# Reading a nanobody interface on a CENP-V/GFA protein

The starting design is a nanobody (VHH) that sits across the strands and neighbouring loops of its target, a CENP-V/GFA domain-containing protein from Alphaproteobacteria. Nothing here has been measured: every structure and outcome is a computed prediction.

Target sequence: MEKKMIDKTAGCFCGEHKFNVLLDEKPRVFNCHCIDCRKKIGGIISIIQLRENAVDIDKSKLGTYEHSGGSGNKIKKFFCKKCAAPILTYVSKWDKFYLYAGILDDVSILKSAYNIFYEDSHFPFMEISERELKT

Starting nanobody: QVQLVESGGGLVQAGGSLRLSCAASGFTSSITSTRWYRQAPGKEREWVAAIFYAESSIYYADSVKGRFTISRDNAKNTVYLQMNSLKPEDTAVYYCNVAVRIGSGRLGNYWGQGTQVTVSA

Folding the sequences together gives this model.
Amino acid sequence: MEKKMIDKTAGCFCGEHKFNVLLDEKPRVFNCHCIDCRKKIGGIISIIQLRENAVDIDKSKLGTYEHSGGSGNKIKKFFCKKCAAPILTYVSKWDKFYLYAGILDDVSILKSAYNIFYEDSHFPFMEISERELKT
Amino acid sequence: QVQLVESGGGLVQAGGSLRLSCAASGFTSSITSTRWYRQAPGKEREWVAAIFYAESSIYYADSVKGRFTISRDNAKNTVYLQMNSLKPEDTAVYYCNVAVRIGSGRLGNYWGQGTQVTVSA
Repeated sequence: MEKKMIDKTAGCFCGEHKFNVLLDEKPRVFNCHCIDCRKKIGGIISIIQLRENAVDIDKSKLGTYEHSGGSGNKIKKFFCKKCAAPILTYVSKWDKFYLYAGILDDVSILKSAYNIFYEDSHFPFMEISERELKT
Repeated sequence: QVQLVESGGGLVQAGGSLRLSCAASGFTSSITSTRWYRQAPGKEREWVAAIFYAESSIYYADSVKGRFTISRDNAKNTVYLQMNSLKPEDTAVYYCNVAVRIGSGRLGNYWGQGTQVTVSA
């Protein structure tokens, strides 16, 4: 299947970082319900996998936080130093960057998502039925 | 005053090469990236290649990867698209687009007028 990429824009809340990103035409999106994600963001983390790691941002100007996962895996978070908006997560195991979906300007292409770690630690008030997802 | 000019198009036989230029002038704000698009008759405009300036990152559509090379000459404020091993299906009008930082929180996008590339069998 021929890979088709599309050019989109994203930006943090305060506007300090505004940039282009190349996404798959049908991007893979993940909603992470795990305890670590909840404690880092204060909610569910929705992230978009960047197949080509193609973001037009100078990562040296971002705030960073790095921690180890299991088996020596490293997770590096990138955020705006001015407004604290989360920007990117890097996962060393996959050599992949993920864009926080909330900072994408045009979200209409985000049609569906995988819910990971839902059964272990989701917020009870965020339980969503299949019927509600279809409306 | 702000201007993008594509050049270097023309007629070439299959297997041949062309080098397109995208020259930018009159921009007072920083250009952050340059992208090449193309549009064949009766088809939608499609992305071809990009150069992102922040980390000098370069990307290609699958259909041109290995045949096309994008490069930048900062001194001339010009981006090039070297097109090798051209095929009839590369026939299209080629456009450059630049993203420009316009103050805090804003990106502008500017398009050139296009240059015709025709690849004969």

Numbering runs sequentially along each chain, not by an antibody scheme. The binder's CDR2 lies along the target's stretch from A54 to K59 and also touches L22. CDR1 reaches target D7, CDR3 meets target G15, K18 and F19, and the framework contacts the target's N-terminal end and L22. All replacements are in the binder, and each design is built on the current lead and compared with it.

## 1. Y59K

Q: What happens when Y59K puts a lysine in place of a CDR2 tyrosine?

A: Predicted binding is far weaker, and the starting design stays. The tyrosine packs against target L22 and A54, whereas the lysine design finds no reliable placement. A flexible, charged chain is probably a poor substitute for a ring on this nonpolar patch.

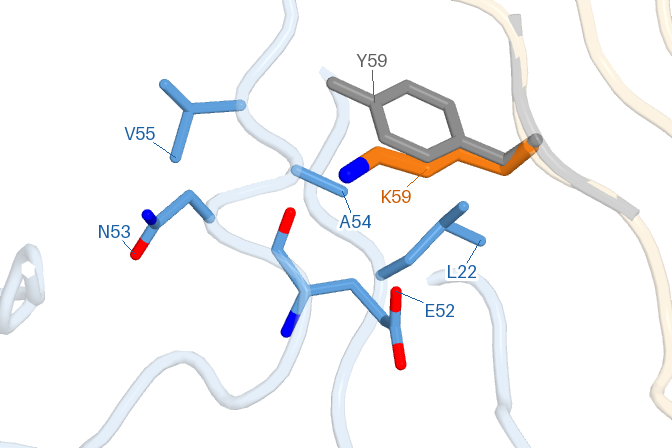
Y59K is overlaid on the earlier pose near target L22 and A54, with the old side chain gray, the new one orange and target residues blue. Dashes in these pictures mark polar contacts in a single prediction; the text follows the consensus of the predictions, so the two can differ.

## 2. R101Q

Q: How does R101Q, which removes a positive charge from CDR3, fare?

A: It makes predicted binding stronger and becomes the current lead. Glutamine keeps the arginine's hydrogen bond to the backbone of target K18, perhaps more comfortably without a charge beside that lysine. Elsewhere, binder T32 and S33 gain hydrogen bonds to target D56, and binder N109 to target N20. Binder F52 loses its packing on target N20, and binder A54 on target I57. The benefit may come from this wider resettling.

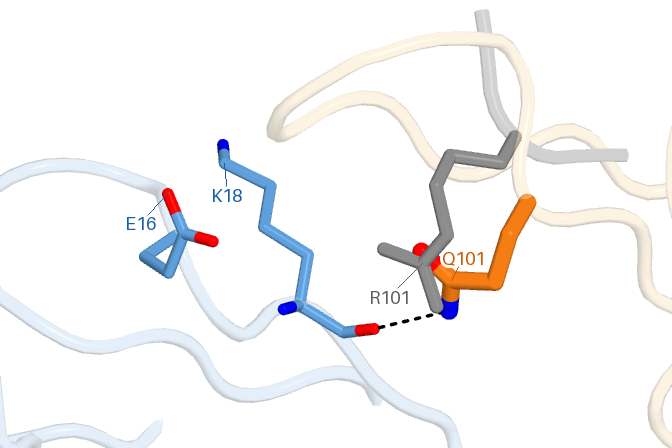
R101Q is shown with target E16 and K18.

## 3. F52E/Y59I

Q: What follows when F52E/Y59I exchanges two CDR2 rings for glutamate and isoleucine?

A: Predicted binding becomes much weaker, so both are discarded. In the lead, binder F52 rests on target L22, A54, V55 and D56, and binder Y59 on target L22, E52 and A54. The new design cannot be placed with confidence. Lost ring surface and an acid near target D56 are plausible causes, but the replacements cannot be judged separately.

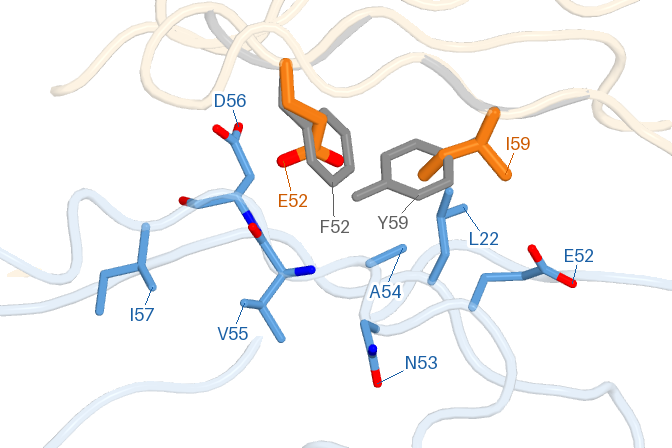
F52E/Y59I is overlaid on the earlier pose near target L22 and E52 through I57.

## 4. Y59F/S104R

Q: And Y59F/S104R, which drops a hydroxyl in CDR2 and adds an arginine in CDR3?

A: Predicted binding is stronger, and both enter the current lead. Phenylalanine keeps the ring's packing on target E52 and A54, trading L22 for N53. Binder S104 only grazes target E16, while the longer arginine hydrogen-bonds to the backbone of target C14, despite a like charge nearby at target K82. Either replacement, or both, could be responsible.

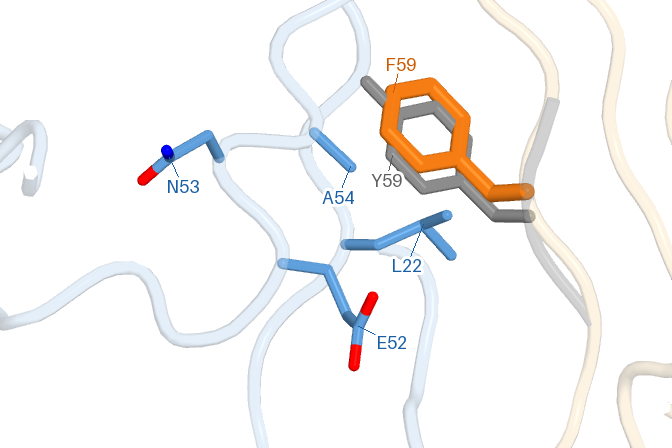
Y59F is shown with target L22, E52, N53 and A54.

## 5. T32Y

Q: What does T32Y, a larger side chain in CDR1, do?

A: It leaves predicted binding far weaker and is dropped. Threonine hydrogen-bonds to target D56; with tyrosine, no dependable pose emerges. Tyrosine also carries a hydroxyl, but at the far end of a bulky ring, probably too distant to serve the same partner.

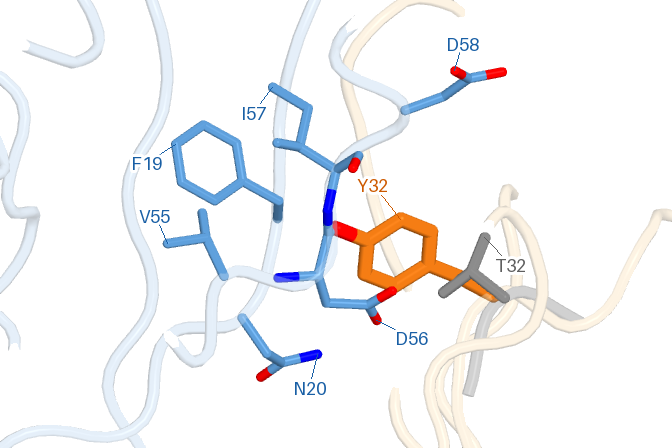
T32Y is overlaid on the earlier pose near target N20, D56 and D58.

## 6. R35L

Q: How does the binder respond to R35L, from charged to nonpolar in CDR1?

A: Much weaker binding is predicted, and arginine stays. It packs on target D7 and N20 and forms a salt bridge with D7. Leucine offers an aspartate neither charge nor hydrogen bonds, which may be why this design has no convincing placement.

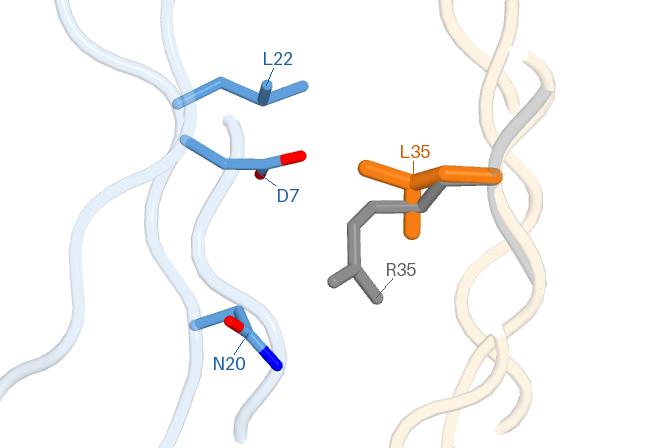
R35L is overlaid on the earlier pose near target D7, N20 and L22.

## 7. F52S

Q: What about F52S, which puts a small polar residue in CDR2?

A: Predicted binding is far weaker, so the lead stands. The phenylalanine covers target A54, V55 and D56, and without it the pose becomes uncertain. Serine presumably leaves most of that surface uncovered.

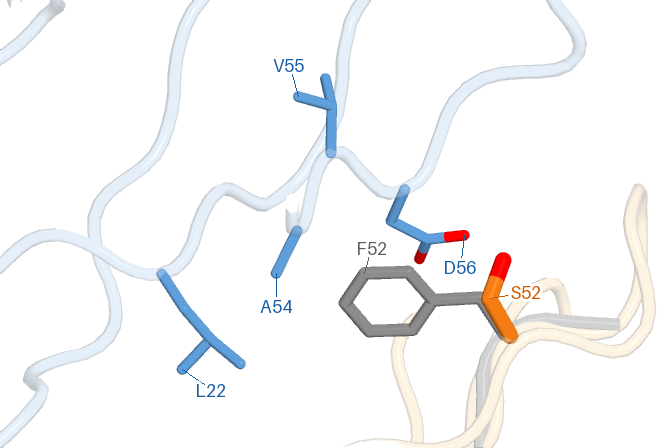
F52S is overlaid on the earlier pose near target L22, A54, V55 and D56.

## 8. F52T

Q: Does F52T, with an extra methyl group over serine, behave differently?

A: No: against the lead, predicted binding is again much weaker, and phenylalanine stays. Threonine yields no trustworthy pose over target A54 to D56. Every replacement tried here is smaller and more polar, so the site seems to need a broad nonpolar face.

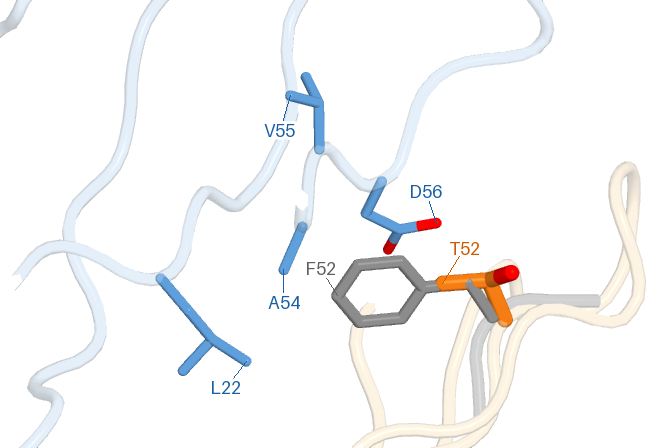
F52T is overlaid on the earlier pose near target L22, A54, V55 and D56.

## 9. R104K

Q: What comes of R104K, one positive side chain for another in CDR3?

A: Predicted binding is essentially unchanged, and the lead keeps arginine. Lysine loses the hydrogen bond to the backbone of target C14 and remains near target K82. Meanwhile binder D62 packs on target E2, bringing two acids together. The C14 bond therefore appears dispensable.

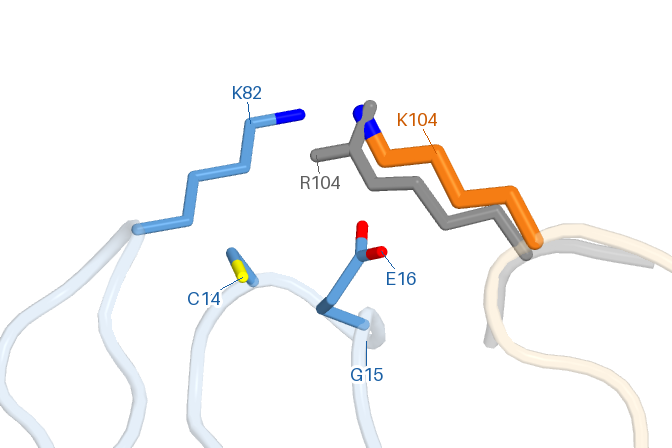
R104K is shown with target C14, G15, E16 and K82.

## 10. L107P

Q: How does L107P, a proline in CDR3, turn out?

A: Far weaker predicted binding rules it out. Leucine packs against target K18 and F19, while the proline design has no well-defined pose. Proline has less reach and restricts the backbone, so it may both remove that packing and bend the loop.

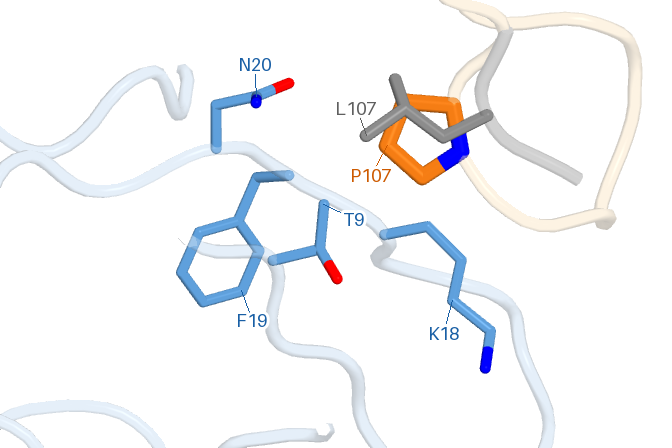
L107P is shown with target T9, K18, F19 and N20.

## 11. E55S

Q: What happens when E55S removes a negative charge from CDR2?

A: Predicted binding is much weaker, and glutamate is retained. It packs on target K59, forms a salt bridge with it and hydrogen-bonds to its backbone. With serine, the binder cannot be positioned reliably. Those interactions apparently outweigh any repulsion from nearby target D58.

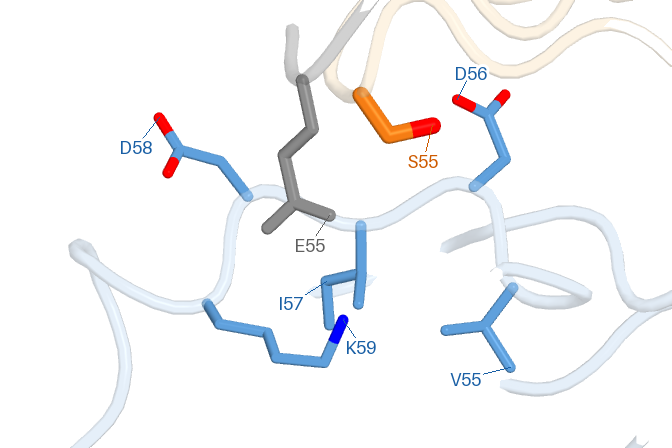
E55S is shown with target D56, D58 and K59.

## 12. G105Q

Q: What is the effect of G105Q, which gives a CDR3 glycine a side chain?

A: The design is set aside with far weaker predicted binding. Glycine makes a backbone-to-backbone hydrogen bond with target G15. Glutamine instead packs on target C14 and G15 and bonds to the C14 backbone, and binder D62 gains packing on target E2. However, binder Q101 and N109 lose their hydrogen bonds to target K18 and N20. Making room for the side chain may shift the rest of CDR3.

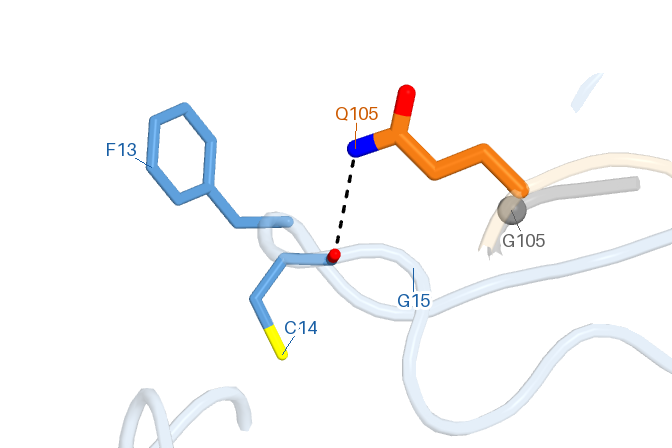
G105Q is shown with target F13, C14 and G15.

## 13. R35T

Q: How does R35T, a short polar residue in CDR1, compare?

A: Predicted binding comes out much weaker, so arginine stays. Its salt bridge to target D7 gives way to a design with no credible pose. Since leucine and threonine fare alike, the site probably calls for positive charge, reach or both.

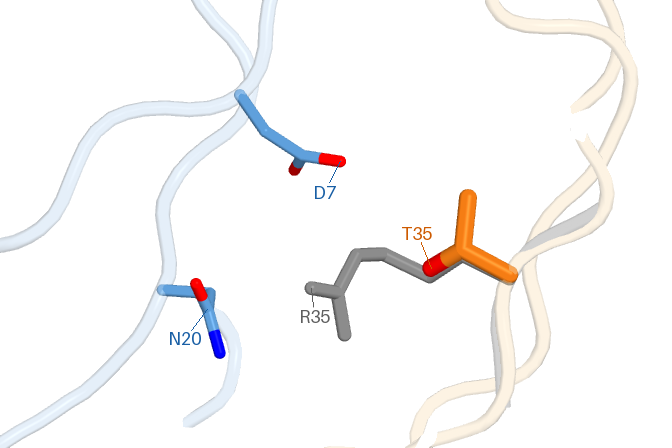
R35T is overlaid on the earlier pose near target D7 and N20.

## 14. G105P

Q: Where does G105P, from flexible to rigid in CDR3, leave the design?

A: With weaker predicted binding, though the drop is smaller than with glutamine; glycine remains. Proline packs on target G15 but has no backbone NH to donate. Binder Y37 gains packing on target D7, and binder E55 is no longer close to target D58. Both replacements of this glycine lose the backbone bond to G15, suggesting that packing cannot make up for it.

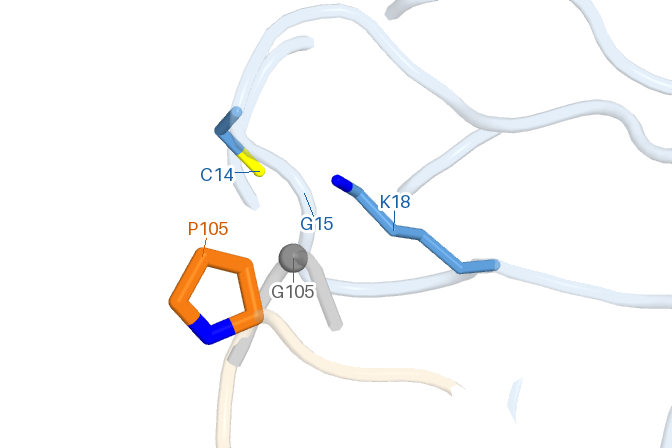
G105P is shown with target C14, G15 and K18.

## 15. A50S/N109L

Q: What does A50S/N109L do, adding polarity in CDR2 and removing it in CDR3?

A: It makes predicted binding far weaker, and neither is kept. In the lead, binder A50 lightly brushes target L22 and binder N109 hydrogen-bonds to target N20. The new design's placement is unresolved. Leucine cannot make that bond, and serine may suit L22 poorly, but neither is tested alone.

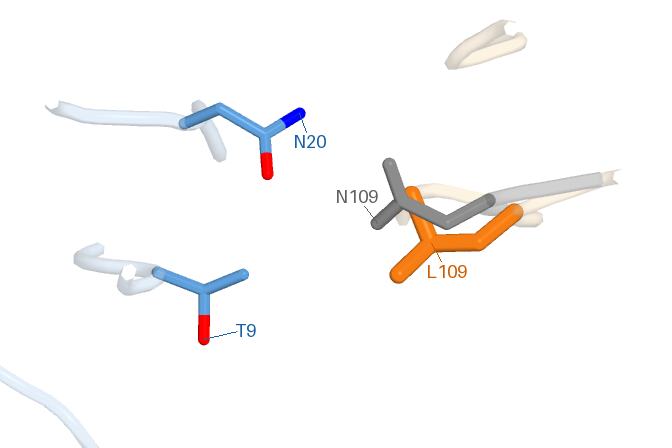
N109L is overlaid on the earlier pose near target T9 and N20.

## 16. S33N

Q: What happens when S33N swaps a CDR1 hydroxyl for an amide?

A: Predicted binding is stronger, and this design becomes the current lead. Serine hydrogen-bonds to target D56. Asparagine keeps that bond, packs on D56 and also bonds to target N20, plausibly because its longer amide can span the two. Binder F59 gains packing on target L22, while binder N109 gives up its bond to N20.

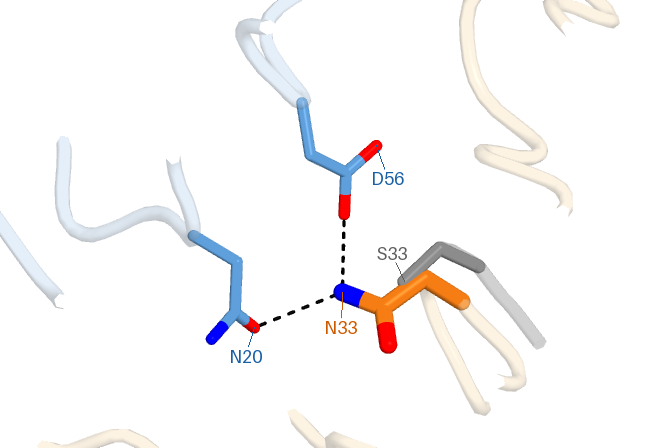
S33N is shown with target N20 and D56.

## What this target wants

The best design carries S33N/Y59F/R101Q/S104R. Its predicted binding is far stronger than the start's, and its interface is modelled with moderate confidence.

Final nanobody: QVQLVESGGGLVQAGGSLRLSCAASGFTSSITNTRWYRQAPGKEREWVAAIFYAESSIFYADSVKGRFTISRDNAKNTVYLQMNSLKPEDTAVYYCNVAVQIGRGRLGNYWGQGTQVTVSA

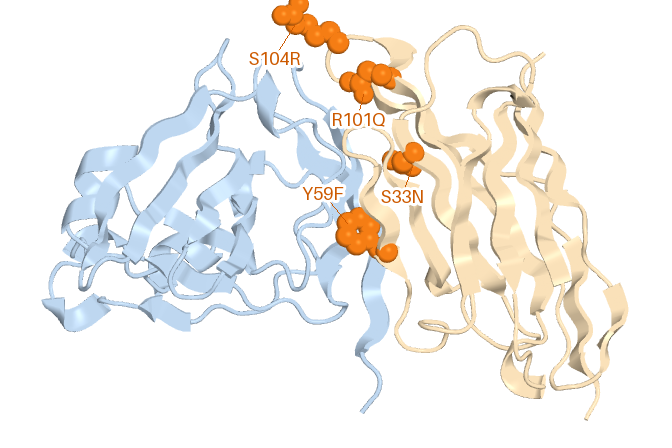
The whole final complex shows the target in pale blue, the binder in pale orange and the side chains changed from the start as orange spheres.

The predictions favor aromatic rings at binder positions 52 and 59, covering target L22 and the loop around target A54. Around them belong compact hydrogen-bonding residues, binder T32 and N33 against target D56, and matched charges: binder R35 for target D7 and binder E55 for target K59.

In CDR3, they favor glycine at 105 against the backbone of target G15, leucine at 107 on target F19, and glutamine over arginine at 101. Arginine and lysine do about equally well at 104, although the final arginine also forms a salt bridge with target E16. Framework contacts, such as binder W47 on target M5 and L22, are present but untested.

The changes to avoid, on these predictions, are small polar or charged substitutes for the rings, neutral residues in the salt bridges at 35 and 55, a bulky ring at 32, glutamine or proline at 105, and proline at 107.